A tryptophan sits at the very end of the target chain, just past a strand that a binder can pair with. The target is a GGDEF domain-containing protein from Micrococcaceae, and the sequence used here may be just one domain of it.

Target sequence: MTAFPITLNVSDRQSMDTEIEAAVNAAKVHALTEKTHGILVTRIGADTFTVALSDTVPFGLTREQQAW

Starting minibinder, 77 residues: SKKSVKEIKKEFNKLMEKLLKKESKKLNGKFSFEGDNLVVEYPLASEFKSFFVIAKVWQEKYREEFLKAVKEAEKNQ

In silico complex, binder last:
Amino acid sequence: MTAFPITLNVSDRQSMDTEIEAAVNAAKVHALTEKTHGILVTRIGADTFTVALSDTVPFGLTREQQAW
Amino acid sequence: SKKSVKEIKKEFNKLMEKLLKKESKKLNGKFSFEGDNLVVEYPLASEFKSFFVIAKVWQEKYREEFLKAVKEAEKNQ
Repeated sequence: MTAFPITLNVSDRQSMDTEIEAAVNAAKVHALTEKTHGILVTRIGADTFTVALSDTVPFGLTREQQAW
Repeated sequence: SKKSVKEIKKEFNKLMEKLLKKESKKLNGKFSFEGDNLVVEYPLASEFKSFFVIAKVWQEKYREEFLKAVKEAEKNQ
């Protein structure tokens, strides 16, 4: 999937690292091409994550965010 | 007297801050609390290190202790 934001449902810890990392790497490729946005990874549920190119994150940074 | 959910969360935030400080420093990154959100930021050039995995392990442990403490607080209402 190349459209952002990407929504991921990850059911176990092993898949969590792999799937989120893959989505972040895809976002990095896009961010490095555009050079206008940073990456925002958000946990929106116990097993649900989004990966986006975000206007609120400066290019050159990755931000991880979760409700605490 | 009883502890509020906010007080219980504050106690667990202190423990997590120590661990987040160690882990974020390895990535040349920073963390902060923005409202009720934990925010971790690090350079795009750094290897991805999922603080969600670190947080998930700690949230499973923290969640158990948190839910236990909340249930005790509710009993003492």

All structures and binding changes described here are computational predictions, not experimental observations.

At the start, the binder's second strand runs alongside the target's last strand, with binder Leu38, Val40 and Tyr42 making backbone hydrogen bonds to target Gln66, Glu64 and Thr62. The target's terminal Trp68 rests against binder Met16 and Phe33. Each variant is built on the current lead, the best design so far, and compared with it.

## Phe52Leu

Phe52Leu, in the binder's third strand, is predicted to leave binding about the same. Leucine keeps the ring's contacts with target Val41, Thr42, Arg43, Phe49, Glu64 and Gln66, and adds a backbone hydrogen bond to Glu64. An aromatic ring seems unnecessary in this pose. The starting design remains the current lead.

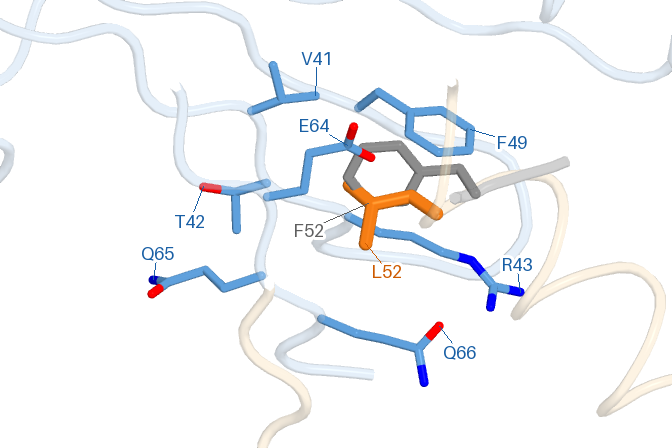
Phe52Leu beside target Val41, Arg43, Phe49 and Glu64, with the old side chain in gray, the new one in orange and target residues in blue. Only one of the repeated predictions is pictured each time, with dashes for its possible hydrogen bonds; the text goes by what most predictions agree on, which may be fewer bonds.

## Gln59Asn

Shortening a side chain in the second helix with Gln59Asn is predicted to improve binding. Glutamine only grazes target Arg43, Ala67 and Trp68, whereas asparagine settles against target Met16 as the binder shifts position. Binder Asn13 moves its hydrogen bond from target Trp68 to Gln66, and binder Glu34 gains a salt bridge to target Arg63. The benefit may come from this wider rearrangement. The edit is kept.

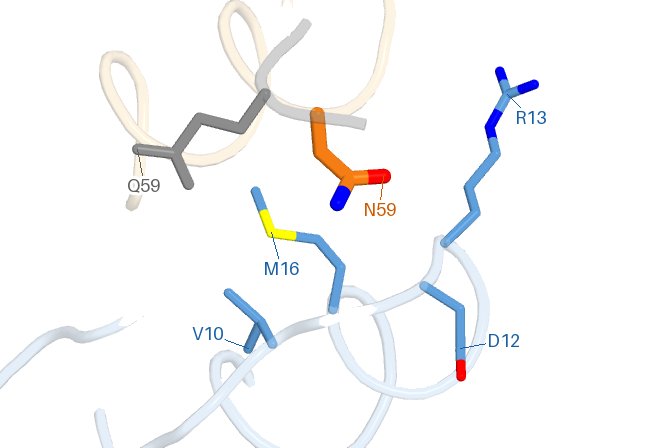
Gln59Asn near target Val10, Asp12, Arg13 and Met16, with the old binder overlaid on the new pose.

## Phe51Ser

Phe51Ser, in the third strand, is predicted to impair binding severely. In the current lead, the ring lies against target Val24 and Lys28. With serine, the binder cannot be placed reliably, perhaps because a small polar side chain cannot cover the valine and the lysine's hydrocarbon stem. Phenylalanine stays.

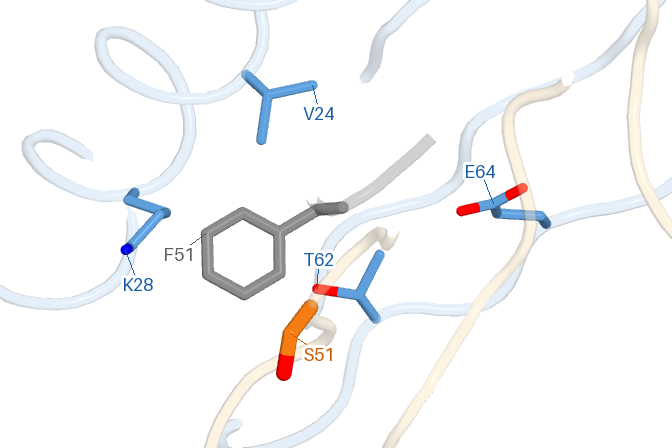
Phe51Ser overlaid on the earlier pose, with target Val24, Lys28, Thr62 and Glu64.

## Leu44Trp

In the loop after the second strand, Leu44Trp is predicted to improve binding. Leucine already touches target Lys28, Ile39, Phe59, Gly60 and Leu61. Tryptophan keeps these, reaches Ala31 and Leu32, and hydrogen-bonds to Thr62 and the backbone of Leu61. Its large ring, which carries a hydrogen bond donor, probably suits this mostly nonpolar pocket between helix and strand. This variant becomes the current lead.

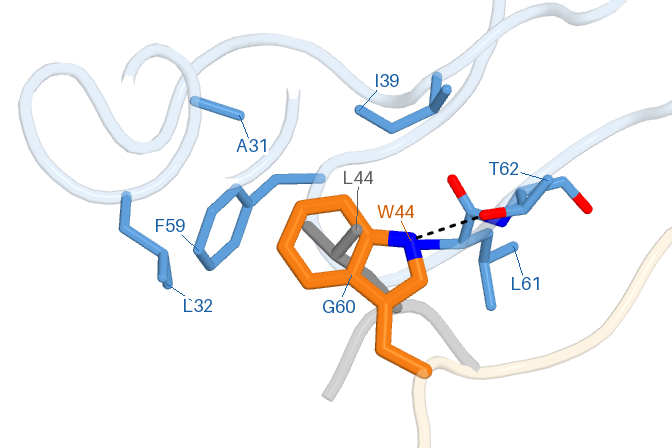
Leu44Trp among target Ala31, Leu32, Ile39, Phe59, Leu61 and Thr62.

## Ile54Leu

Ile54Leu, early in the second helix, is predicted to impair binding sharply. Isoleucine contacts target Arg43, Glu64 and Gln65, and its backbone hydrogen-bonds to Glu64. Leucine merely brushes Glu64. The two residues are the same size, so the position of the branch appears to matter in this setting. The variant is set aside.

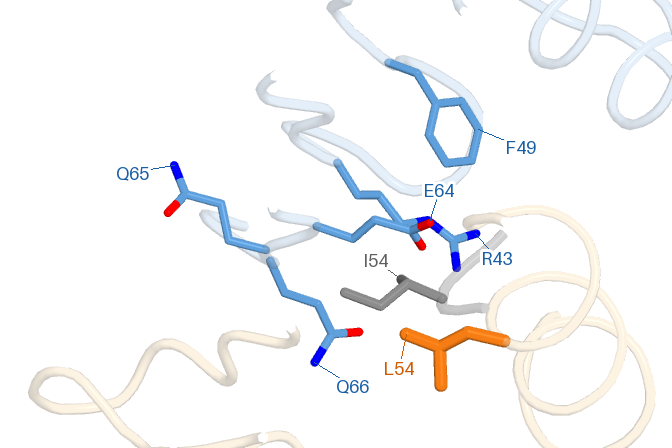
Ile54Leu with target Arg43, Phe49, Glu64, Gln65 and Gln66.

## Val40Arg/Phe52Ile

Together, Val40Arg/Phe52Ile are predicted to impair binding greatly. In the current lead, binder Val40 pairs with the backbone of target Glu64, while binder Phe52 now lies on target Ile20, Glu21 and Val24. The variant has no dependable docking position. A long, charged arginine could disrupt the strand pairing, but this variant cannot separate the two effects. Neither edit is kept.

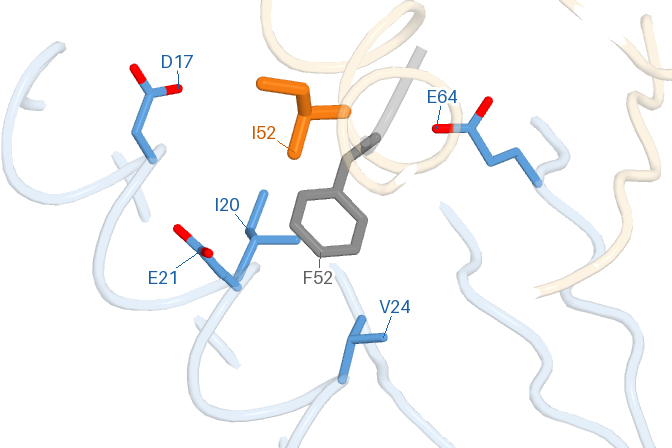
The Phe52Ile edit with target Asp17, Ile20, Glu21, Val24 and Glu64.

## Phe66Val

Farther along the second helix, Phe66Val is predicted to impair binding. Both side chains touch target Trp68, but binder Trp58 loses its own contact with that ring, and the salt bridge from binder Glu34 to target Arg63 disappears. Although new contacts form elsewhere, valine may be too small to support the aromatic cluster. The current lead is unchanged.

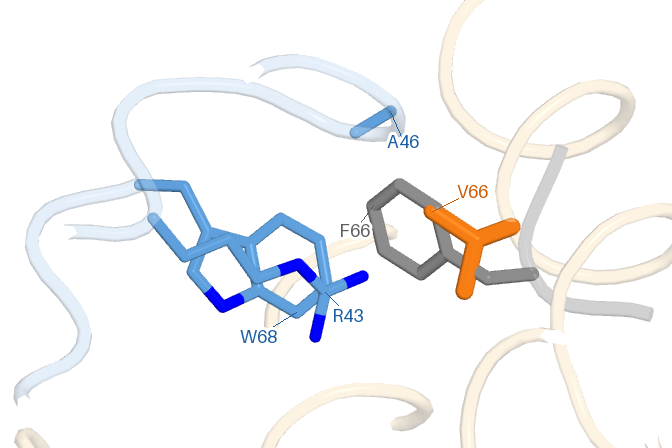
Phe66Val near target Arg43, Ala46 and Trp68, with the old binder overlaid on the new pose.

## Asn13Arg/Arg63Ser

Asn13Arg/Arg63Ser, in the first and second helices, is predicted to impair binding. Binder position 13 trades a hydrogen bond to target Gln66 for contact with Trp68. At binder position 63, serine gives up arginine's salt bridge to target Asp47 and finds no lasting partner. Either polar loss could be responsible, and both edits are dropped.

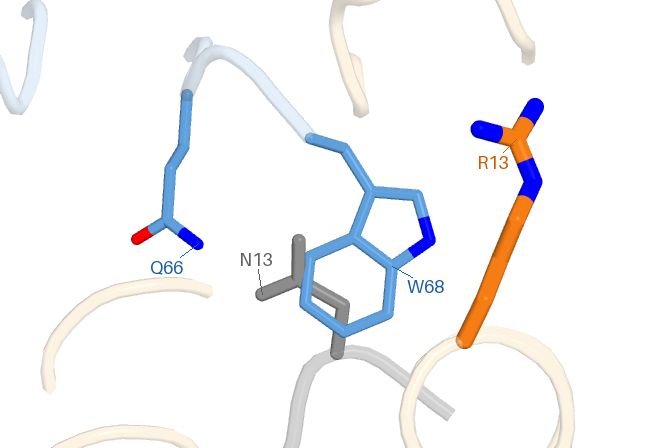
The Asn13Arg edit beside target Gln66 and Trp68.

## Glu41Leu

On the second strand, Glu41Leu is predicted to impair binding strongly. Leucine still touches target Leu61 and Arg63 but cannot form glutamate's salt bridge with the arginine. The binder also shifts, taking its Phe52 off target Ile20, Glu21 and Val24. The charge pair probably helps position the binder, and glutamate is retained.

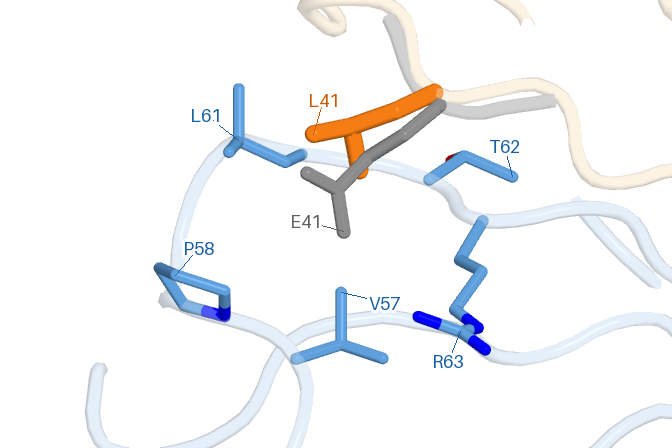
Glu41Leu with target Val57, Pro58, Leu61, Thr62 and Arg63.

## Val39Asn/Glu41Phe

Val39Asn/Glu41Phe, on one face of that strand, is predicted to impair binding by a wide margin. Asparagine replaces valine's packing against target Arg63 with a hydrogen bond. Phenylalanine touches the same arginine but loses the salt bridge and the contact with target Leu61. This again suggests a need for negative charge at position 41, though Val39Asn may contribute. Neither edit goes forward.

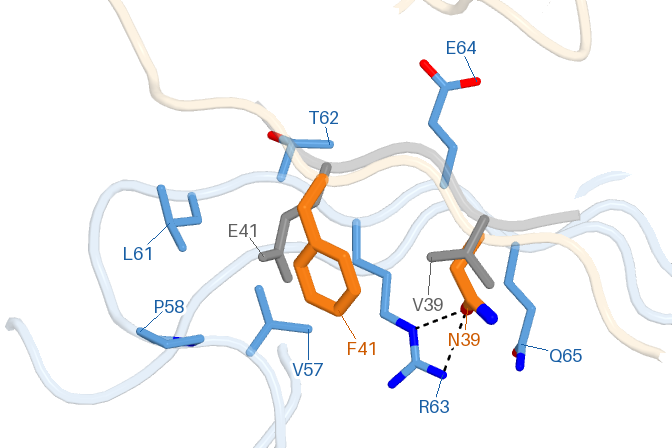
Val39Asn/Glu41Phe opposite target Leu61, Arg63 and Gln65.

## Leu38Pro/Ile54Leu

The combination Leu38Pro/Ile54Leu is predicted to improve binding. Proline, in the second strand, has no backbone NH and loses the backbone hydrogen bond to target Gln66, though it stays in contact. Neighboring binder Asn37 gains hydrogen bonds to that glutamine's backbone and side chain. Binder Leu54 now sits against target Glu64, Gln65 and Gln66, preserving the backbone hydrogen bond to Glu64.

Ile54Leu alone fares badly on the same lead, so proline appears to change how the leucine fits. Proline is not tested alone, and both edits enter the current lead.

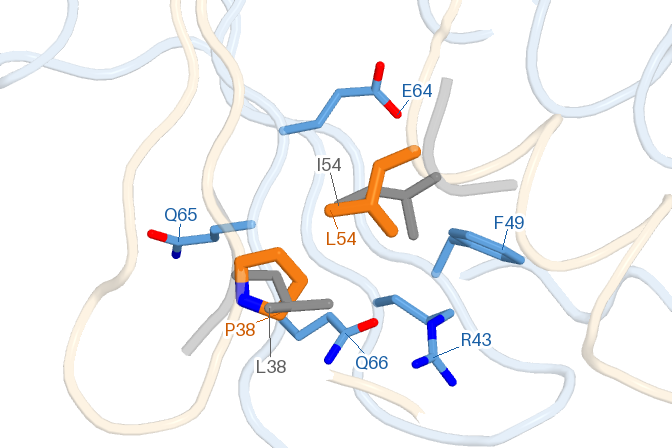
Leu38Pro/Ile54Leu with target Arg43, Phe49, Glu64, Gln65 and Gln66.

## Phe52Tyr

Adding a hydroxyl with Phe52Tyr is predicted to impair binding. The ring stays on target Ile20 and Glu21 and also reaches Asp17, so the contacts do not explain the decline. One possibility is the cost of partly shielding the hydroxyl from water. Phenylalanine remains.

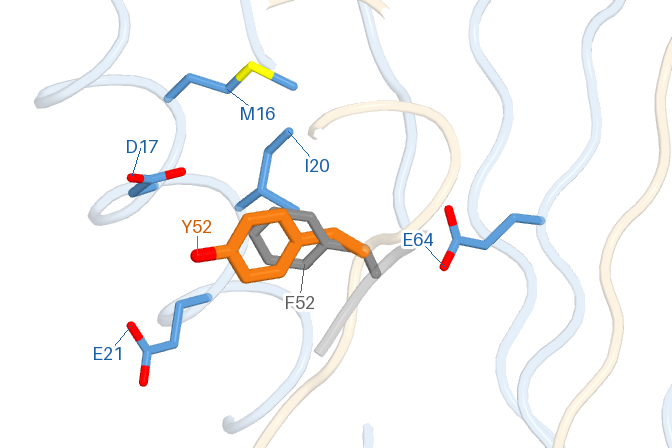
Phe52Tyr beside target Met16, Asp17, Ile20 and Glu21.

## Glu60Asp

With Glu60Asp, in the second helix, predicted binding is essentially unchanged. Glutamate rests against target Arg13. Aspartate forms a salt bridge with it, but also comes close to the negative charge of target Asp17. Attraction and repulsion may cancel, and the edit is not adopted.

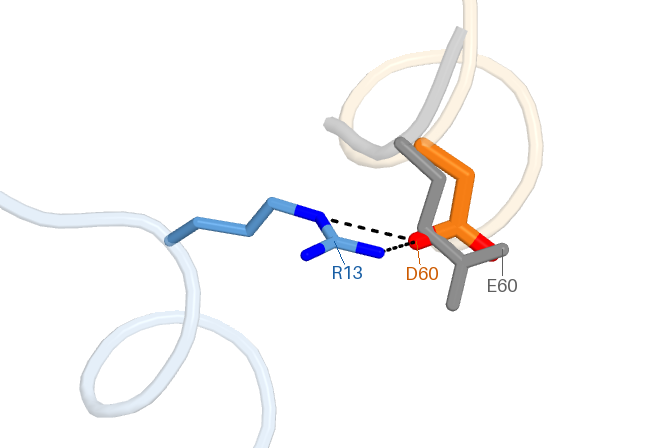
Glu60Asp next to target Arg13.

## Val40Lys

Val40Lys is predicted to impair binding drastically. Valine pairs with the backbone of target Glu64 in the middle of the strand, and with lysine no convincing complex emerges. Alongside the earlier arginine variant, this suggests that long, positive side chains fit poorly where a compact, strand-favoring valine sits. Valine stays.

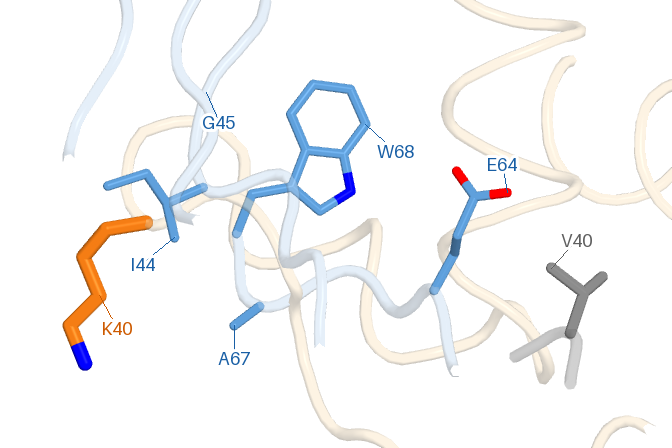
Val40Lys overlaid on the earlier pose, with target Ile44, Gly45, Glu64, Ala67 and Trp68.

## Pro38Thr

Pro38Thr is predicted to impair binding heavily. Threonine restores the backbone hydrogen bond to target Gln66 but loses proline's packing there. Binder Asn13 and Asn37 lose their hydrogen bonds to the glutamine's side chain, and binder Trp58 leaves target Trp68. The regained backbone bond apparently cannot make up for these losses, so proline is retained.

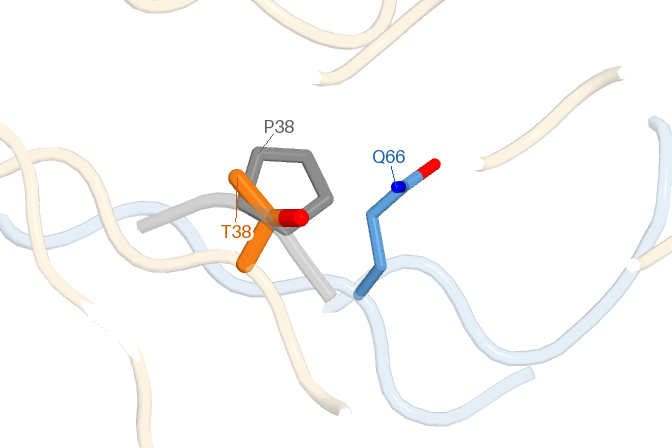
Pro38Thr beside target Gln66.

## Pro38Asn

At the same position, Pro38Asn is predicted to make little difference to binding. Asparagine keeps the packing against target Gln66 and hydrogen-bonds to its backbone and side chain. Unlike threonine, it leaves the bonds from binder Asn13 and Asn37 intact, which may be why it is tolerated. The current lead keeps proline.

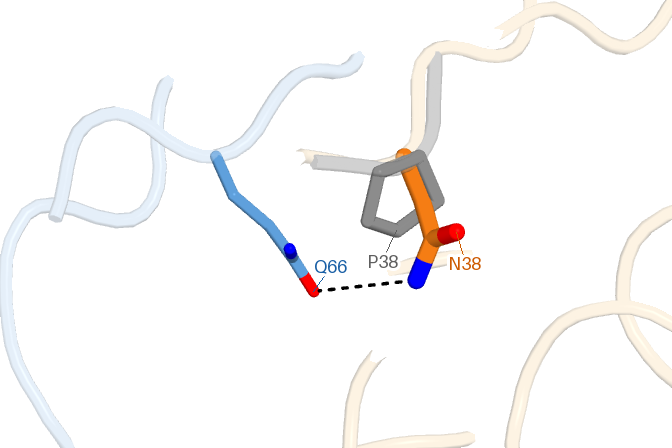
Pro38Asn beside target Gln66.

## Asn37Val

One residue earlier in the strand, Asn37Val is predicted to impair binding. Valine still touches target Gln66, but asparagine's hydrogen bonds to it are gone. A nonpolar side chain cannot satisfy the glutamine's amide, which suggests that contact alone is insufficient here. The edit is discarded.

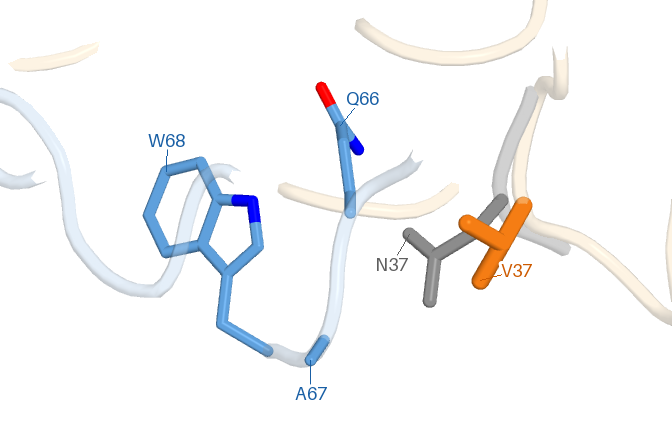
Asn37Val with target Gln66, Ala67 and Trp68.

## What this target wants

The best design carries Leu38Pro/Leu44Trp/Ile54Leu/Gln59Asn. It is predicted to bind far better than the starting design, and its interface is modelled with confidence.

Final sequence: SKKSVKEIKKEFNKLMEKLLKKESKKLNGKFSFEGDNPVVEYPWASEFKSFFVLAKVWNEKYREEFLKAVKEAEKNQ

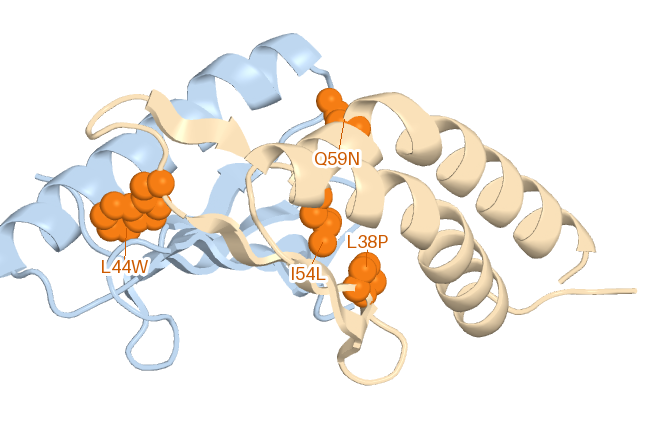
The final complex, with the target in pale blue, the binder in pale orange and side chains that differ from the start as orange spheres.

The predictions favor a binder that pairs with the target's last strand, using Val40 and Tyr42 against target Glu64 and Thr62. Between them, they favor an acidic residue at binder position 41, facing target Arg63. At one end of the pairing, a large aromatic at position 44 fills the pocket by target Ala31, Leu32 and Ile39. At the other, binder Asn37 supplies hydrogen bonds to target Gln66, with proline or asparagine at position 38. Leucine at position 54 fares well only alongside one of those two.

Around this core, the predictions favor phenylalanine at binder positions 51, 52 and 66, the latter two against target Ile20 and Trp68 respectively. They also favor the shorter amide at position 59, by target Met16. The salt bridge from binder Arg63 to target Asp47 may help, though it is never tested alone.

The changes to avoid, by the same predictions, are long positive side chains at position 40, nonpolar replacements at 37 or 41, threonine at 38, tyrosine at 52, and small residues in place of the rings at 51 or 66.